# Substitutions in a nanobody against a Leucothrix ribosomal subunit interface protein

The target, a ribosomal subunit interface protein from Leucothrix or one domain of it: MQTTIHSNDFTLTDALENFIKQQVSQSMAKCSDKIESLKIRLKDVNDPKQVKECSVEVRLAHQAPIVVSKRSDNAYASIREAVSRASRTTLRRVKKRRVKKAGLQL

The starting binder, a 117-residue nanobody: QVQLQESGGGLVEAGGSLRLSCLGSGLTSSLVFVGWFRQAPGKEREFVASIDWRSGNTNYADSVKGRFTISRDNAKNTVYLQMSSLKPEDTAVYYCAGLSKNLREVWGQGTQVTVSS

Computed backbone of the complex, before any changes:
Amino acid sequence: MQTTIHSNDFTLTDALENFIKQQVSQSMAKCSDKIESLKIRLKDVNDPKQVKECSVEVRLAHQAPIVVSKRSDNAYASIREAVSRASRTTLRRVKKRRVKKAGLQL
Amino acid sequence: QVQLQESGGGLVEAGGSLRLSCLGSGLTSSLVFVGWFRQAPGKEREFVASIDWRSGNTNYADSVKGRFTISRDNAKNTVYLQMSSLKPEDTAVYYCAGLSKNLREVWGQGTQVTVSS
Repeated sequence: MQTTIHSNDFTLTDALENFIKQQVSQSMAKCSDKIESLKIRLKDVNDPKQVKECSVEVRLAHQAPIVVSKRSDNAYASIREAVSRASRTTLRRVKKRRVKKAGLQL
Repeated sequence: QVQLQESGGGLVEAGGSLRLSCLGSGLTSSLVFVGWFRQAPGKEREFVASIDWRSGNTNYADSVKGRFTISRDNAKNTVYLQMSSLKPEDTAVYYCAGLSKNLREVWGQGTQVTVSS
């Protein structure tokens, strides 16, 4: 599973990159074999009171990608919330695909 | 402003143990993540272990799982790295790094760990 981070509004440092990759690794562990790649975009939403946005795009083999965006008053929260939502959405889709492939014999 | 200072490095025999400390000062309540990184001569800096400041969730590099433990003492504003079963390949300068809620990064100066065979 490959993770790409785009951060035009933030400096992407070793600690920040590691933090994001660890959040992804922990949250996506159960579906990582189904994920081709992940794109994470960090953005300041032009607010002097600092609205921060994290967008997560999950690319899956032979399926439409999953895109989630979350906003918060701090960048840490936006990342945690976006990755958590992306994980839940991916797991739900993966489970549906397994049932469909099994031919719904249950 | 947050500042970090490592301590506890030194020379230790292979198979031995060592505890590193990362003392925070200033606005340490703003930290959301603390990690340990290491750099051996001629190599790139690599991740060792991390702790999420709020949840206490930890993560480890595969090379140190089962041998190293990261922990936090909230009262002392200190993060520890307990290292056990040390190997010569663990020889490096160890750095702690912190991230704030707005992902501002702070690094300590580093502490040398040398594991003799």

The site spans a helical stretch of the target from D14 to Q26, another carrying A75, Y76, I79 and R80, and nearby residues including F10, T13 and N74. Numbering is sequential along each chain and follows no antibody scheme. All structures and effects on binding here are computed predictions, with nothing measured.

## 1. V32->K

Q: Binder V32, in CDR1, rests against target Y76. How would you describe the impact of V32->K on binding?

A: Negative, the prediction suggests. The model cannot place this candidate reliably, perhaps because a long, charged side chain suits the aromatic ring poorly. V32 stays.

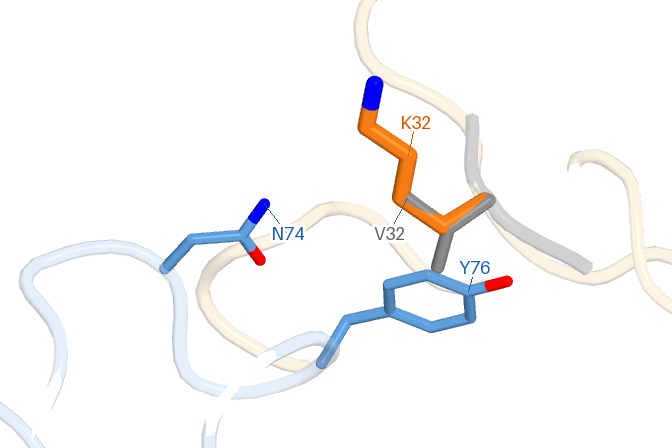
V32->K near target N74 and Y76, with the old side chain gray, the new one orange and target residues blue. In every panel, a dashed line is a polar contact in that particular model; the text goes by what most predictions agree on, which may be fewer bonds.

## 2. N102->V

Q: Binder N102, in CDR3, only grazes target F10, K52, D73, N74 and A75. Does N102->V tighten or loosen the modelled complex?

A: It loosens the modelled complex, leaving no dependable pose. Such light contacts do not explain the loss, though asparagine may support a loop shape that branched valine resists. N102 stays.

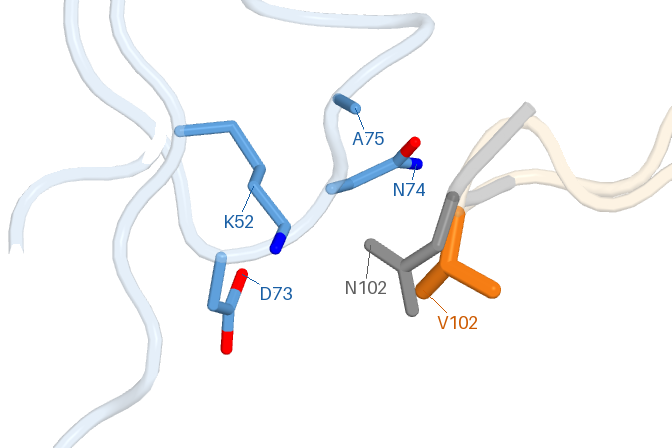
N102->V near target K52, D73, N74 and A75.

## 3. E105->Q

Q: Binder E105, in CDR3, touches target T13 and A15, hydrogen bonding to T13 and the A15 backbone. If I introduce E105->Q, does binding go down?

A: No, predicted binding holds about steady. Glutamine keeps these contacts, so the charge seems dispensable. Binder D52 also gains a salt bridge to target R80, without evident benefit. E105 stays.

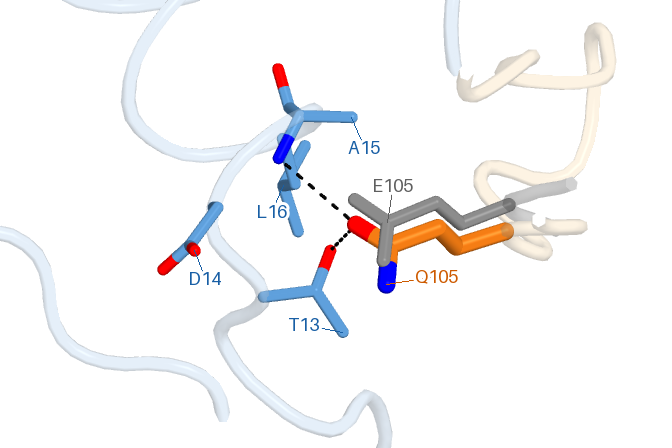
E105->Q near target T13, D14, A15 and L16.

## 4. K101->L

Q: Binder K101, in CDR3, lies against target N74 and forms backbone-to-backbone hydrogen bonds with A75 and Y76. Weaker or stronger: the binder with K101->L?

A: Stronger, as predicted. Leucine preserves those contacts and adds packing against target Y76, although binder L103 loses target I79. Nonpolar contact with the ring probably explains the gain. This becomes the best design so far.

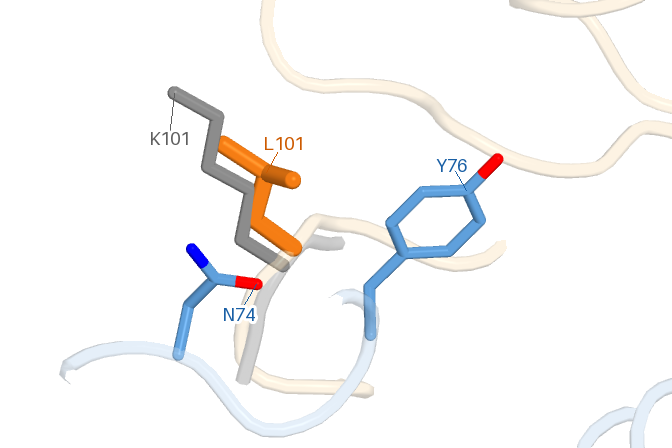
K101->L near target N74 and Y76.

## 5. L103->D

Q: Binder L103, in CDR3, nestles among target L16, F19 and A75. Does L103->D make this a better binder?

A: No, it is predicted to be far worse. Aspartate touches target A75 and hydrogen bonds to its backbone, but loses L16 and F19. The bond probably cannot repay the cost of putting a charge in a hydrophobic patch. L103 stays.

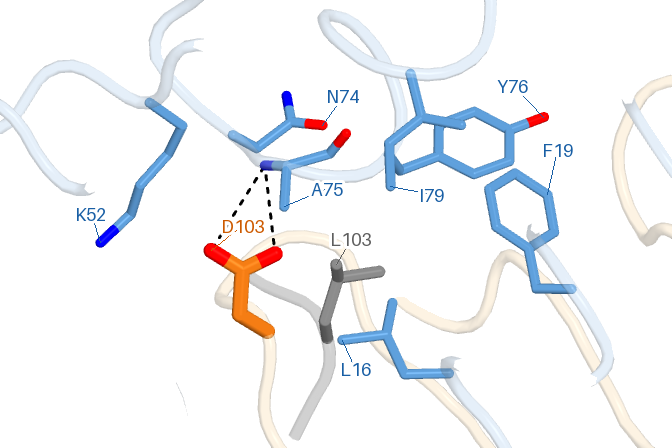
L103->D near target L16, F19, A75 and I79.

## 6. F33->L

Q: Binder F33, in CDR1, contacts target F19. How would you describe the impact of F33->L on binding?

A: Negative, according to the model. Leucine reaches target F19, Q23 and Y76, but the pose shifts, and the losses include binder R45's salt bridge to target D14 and binder D52's hydrogen bond to target Q23. An aromatic ring may seat the binder better. The candidate is dropped.

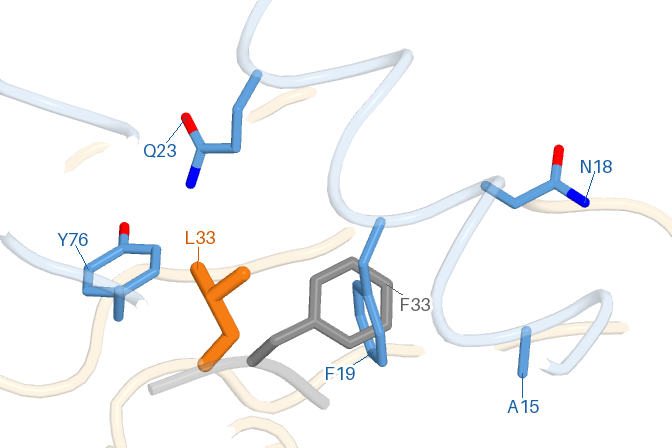
F33->L near target F19, Q23 and Y76.

## 7. F33->W

Q: Binder F33 still lies against target F19. Does F33->W tighten or loosen the modelled complex?

A: It tightens the modelled complex. Tryptophan covers target A15 and F19 and hydrogen bonds to Q22, so its larger ring and NH group plausibly suit this partly polar surface. Binder S50 replaces binder N59 in bonding to target Q22, and binder T58 gains a backbone hydrogen bond with target Q26. W33 joins L101 in the best design so far.

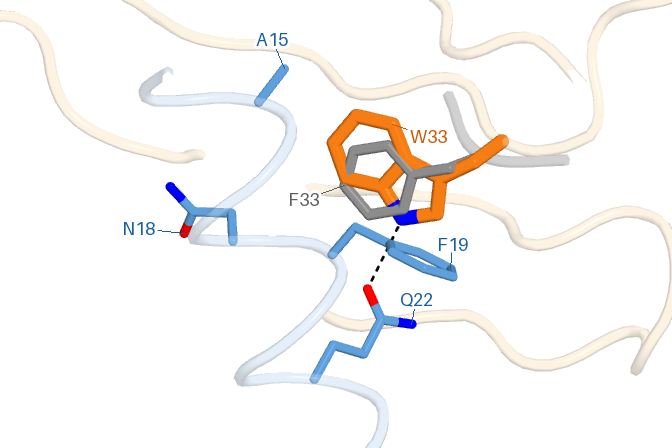
F33->W near target A15, N18, F19 and Q22.

## 8. V32->P, S50->R, D52->N

Q: Binder V32 touches target Y76. In CDR2, binder S50 hydrogen bonds to target Q22, while binder D52 bonds to target Q23 and Y76 and pairs with R80's charge. If I introduce V32->P, S50->R and D52->N, does binding go down?

A: Yes, predicted binding drops sharply, and no reliable pose emerges. Proline could distort CDR1, arginine could crowd the interface, and asparagine removes a charge, but their effects cannot be separated. None is kept.

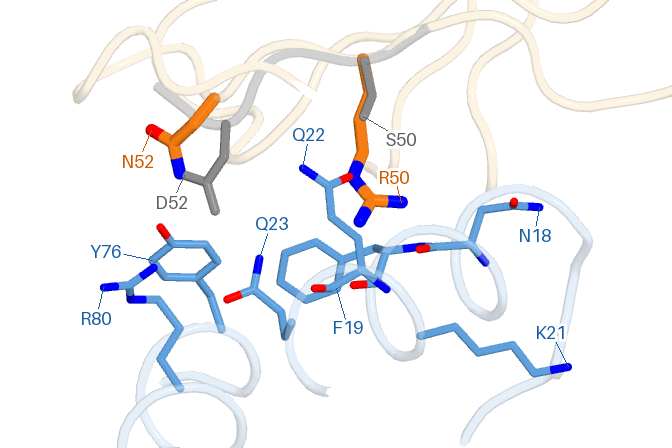
D52N and S50R, written here as D52->N and S50->R, overlaid on the earlier pose near target Q22, Q23, Y76 and R80.

## 9. R54->Y, S55->T, L99->F

Q: In CDR2, binder R54 leans on target Y76, and binder S55 skims target Y76 and R80. Binder L99, in CDR3, meets target A15 and F19. Weaker or stronger: the binder with R54->Y, S55->T and L99->F?

A: Weaker, by prediction. Each position keeps its partners, but binder D52 loses its bonds to target Q23 and R80, and binder T58 its bond to target Q26. Added bulk may nudge CDR2, though no single substitution can be blamed. The candidate is dropped.

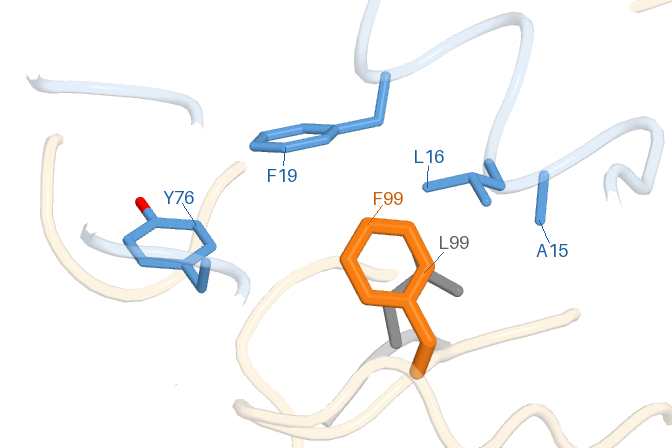
L99->F near target A15, L16, F19 and Y76.

## 10. N57->G, L101->K, E105->D

Q: Binder N57, in CDR2, hydrogen bonds to target Q26, binder L101 touches target N74 and Y76, and binder E105 bonds to target T13. Do N57->G, L101->K and E105->D make this a better binder?

A: No, it is predicted to be much the same. Glycine makes a backbone hydrogen bond with target Q22, lysine loses the packing but keeps the backbone bond to Y76, and aspartate holds T13. Since leucine outperformed lysine earlier, the other substitutions may offset that reversal. None is kept.

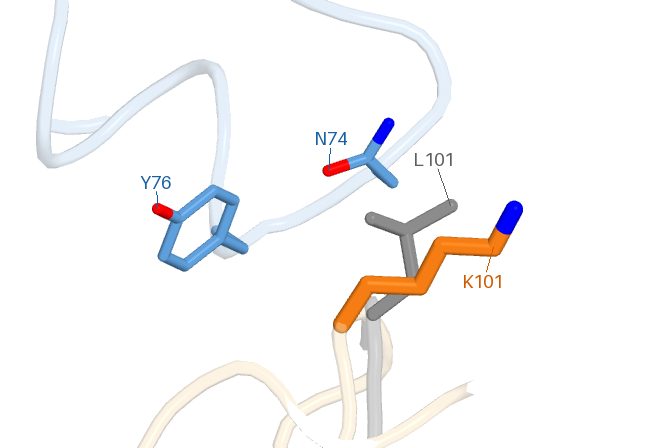
L101->K near target N74 and Y76.

## 11. E105->Y

Q: Binder E105 touches and hydrogen bonds to target T13. How would you describe the impact of E105->Y on binding?

A: Strongly negative in the model, which finds no convincing placement. Glutamine and aspartate both appear in tolerated candidates, so the bulky ring probably fits poorly at the start of the target helix. E105 stays.

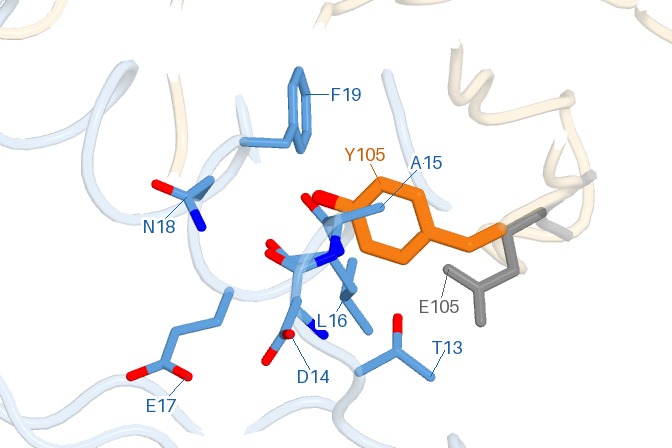
E105->Y overlaid on the earlier pose near target T13, D14, A15 and L16.

## 12. D52->R

Q: Binder D52 hydrogen bonds to target Q23 and Y76 and forms a salt bridge with R80. Does D52->R tighten or loosen the modelled complex?

A: It greatly loosens the modelled complex, and the pose becomes uncertain. A long, positive side chain may both repel target R80 and crowd its neighbours. D52 stays.

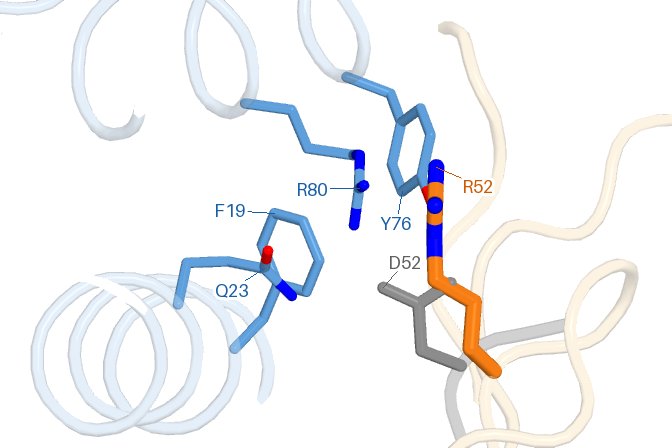
D52->R overlaid on the earlier pose near target F19, Q23, Y76 and R80.

## 13. R54->V

Q: Binder R54 rests on target Y76. If I introduce R54->V, does binding go down?

A: No, predicted binding hardly moves. Valine still touches target Y76, suggesting this contact needs neither length nor charge. Binder D52 loses its salt bridge to target R80, apparently at little cost. R54 stays.

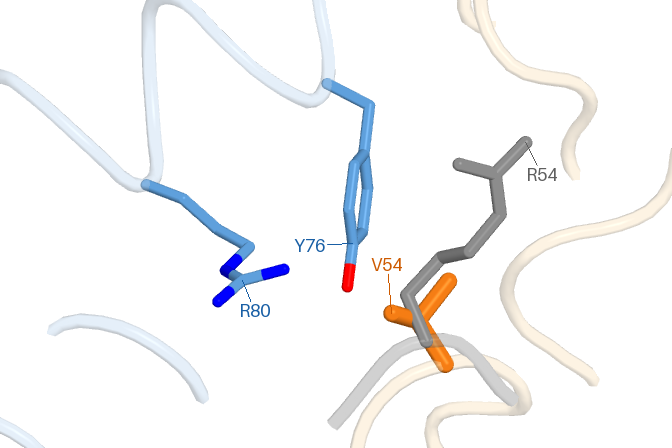
R54->V near target Y76 and R80.

## 14. S50->R, L101->I, L103->T

Q: Binder S50 bonds to target Q22, binder L101 meets target N74 and Y76, and binder L103 contacts target L16, F19, A75 and Y76. Weaker or stronger: the binder with S50->R, L101->I and L103->T?

A: Far weaker in the prediction, with no trustworthy pose. Threonine may fill the hydrophobic patch poorly. S50->R is also suspect after candidate 8, but neither candidate isolates it. None is kept.

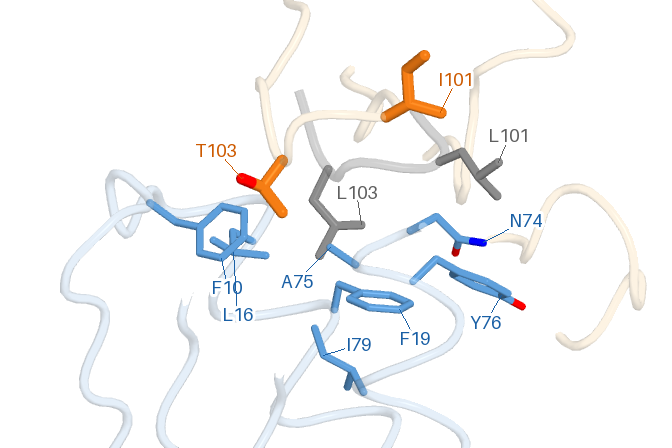
L103->T and L101->I overlaid on the earlier pose near target L16, F19, N74, A75 and Y76.

## 15. W33->F, T58->I, L99->H

Q: Binder W33 and L99 both cover target A15 and F19, with the tryptophan also bonding to target Q22. Binder T58, in CDR2, has a backbone hydrogen bond with target Q26. Do W33->F, T58->I and L99->H make this a better binder?

A: No, the model rates it far worse and cannot settle on a pose. Removing tryptophan undoes an earlier gain, and polar histidine may suit target F19 poorly, but each substitution's share is unknown. The candidate is dropped.

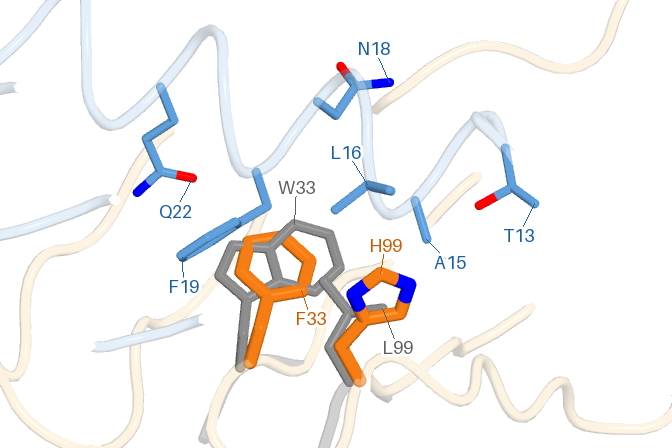
W33->F and L99->H overlaid on the earlier pose near target A15, F19 and Q22.

## 16. V32->N

Q: Binder V32 sits against target Y76. How would you describe the impact of V32->N on binding?

A: Strongly negative, as computed. Asparagine still touches target Y76, but binder D52 stops packing there, and binder T58 and N102 lose hydrogen bonds to target Q26 and A75, respectively. As with lysine, polarity seems unwelcome here. V32 stays.

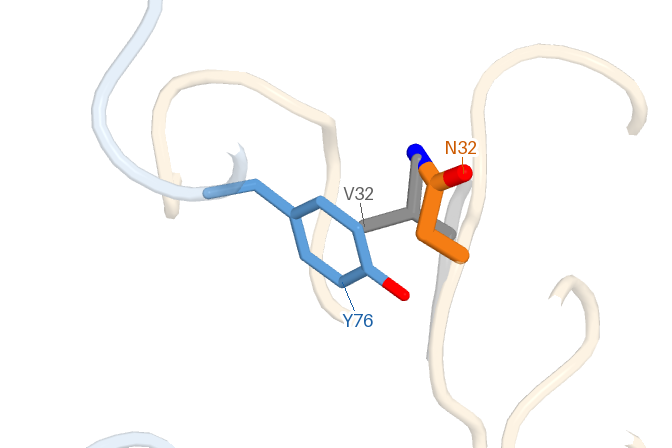
V32->N near target Y76.

## 17. V32->A, N57->G, N59->K

Q: Binder V32 touches target Y76, binder N57 bonds to target Q26, and binder N59, in CDR2, lies against target Q22. Do V32->A, N57->G and N59->K tighten or loosen the modelled complex?

A: They tighten the modelled complex. Alanine retains target Y76, glycine makes a backbone hydrogen bond with Q22, and lysine lies along K21 and Q22. Binder L103 also gains target F10. The smaller residues may ease the fit while lysine extends it, but the credit belongs to the combination. All three are kept.

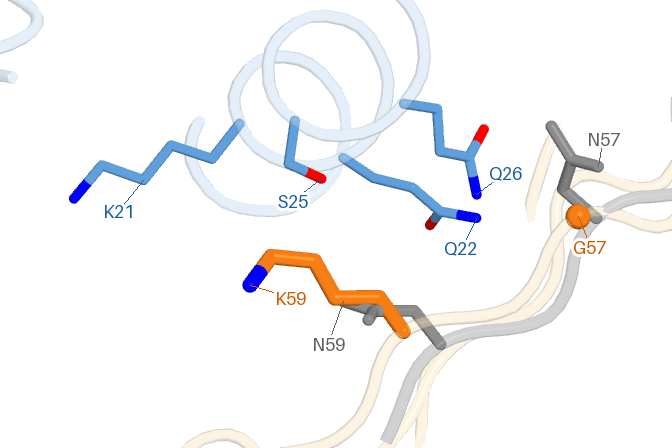
N59->K and N57->G near target K21, Q22, S25 and Q26.

## The final design

Candidate 17 is the overall best, carrying V32->A, F33->W, N57->G, N59->K and K101->L. It is predicted to bind far better than the starting design, with moderate confidence in the modelled interface.

Its sequence: QVQLQESGGGLVEAGGSLRLSCLGSGLTSSLAWVGWFRQAPGKEREFVASIDWRSGGTKYADSVKGRFTISRDNAKNTVYLQMSSLKPEDTAVYYCAGLSLNLREVWGQGTQVTVSS

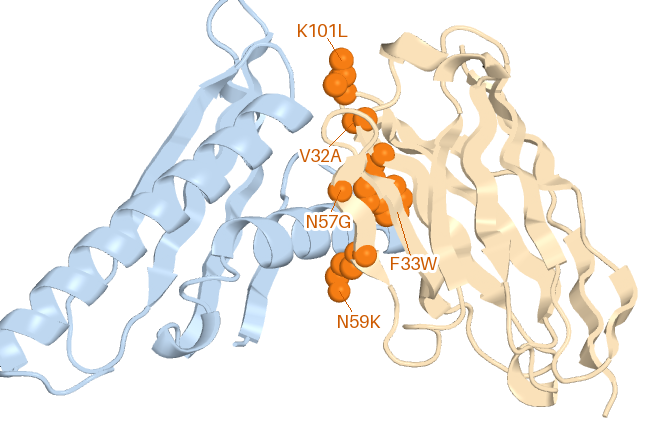
The final complex, with the target pale blue, the binder pale orange and side chains that differ from the start as orange spheres.

## What this target wants

The predictions favor a hydrophobic centre. Binder W33, L99 and L103 cover the patch around target A15, L16 and F19, while binder L101 packs against target Y76 and pairs with the target backbone. Binder position 32 does best with a small, nonpolar valine or alanine.

Around that centre, they favor hydrogen bonding from binder S50, D52, N102 and E105 to target Q22, Q23 and Y76, the A75 backbone, and T13, respectively. Binder position 105 also accepts glutamine, and position 54 accepts valine. Binder G57 and K59 are favored only as part of a combination with A32.

The predictions argue against lysine or asparagine at binder position 32, leucine at 33, arginine at 52, valine at 102, aspartate at 103 and tyrosine at 105. Arginine at 50 and rings at 99 also look risky, though that evidence comes only from combined substitutions.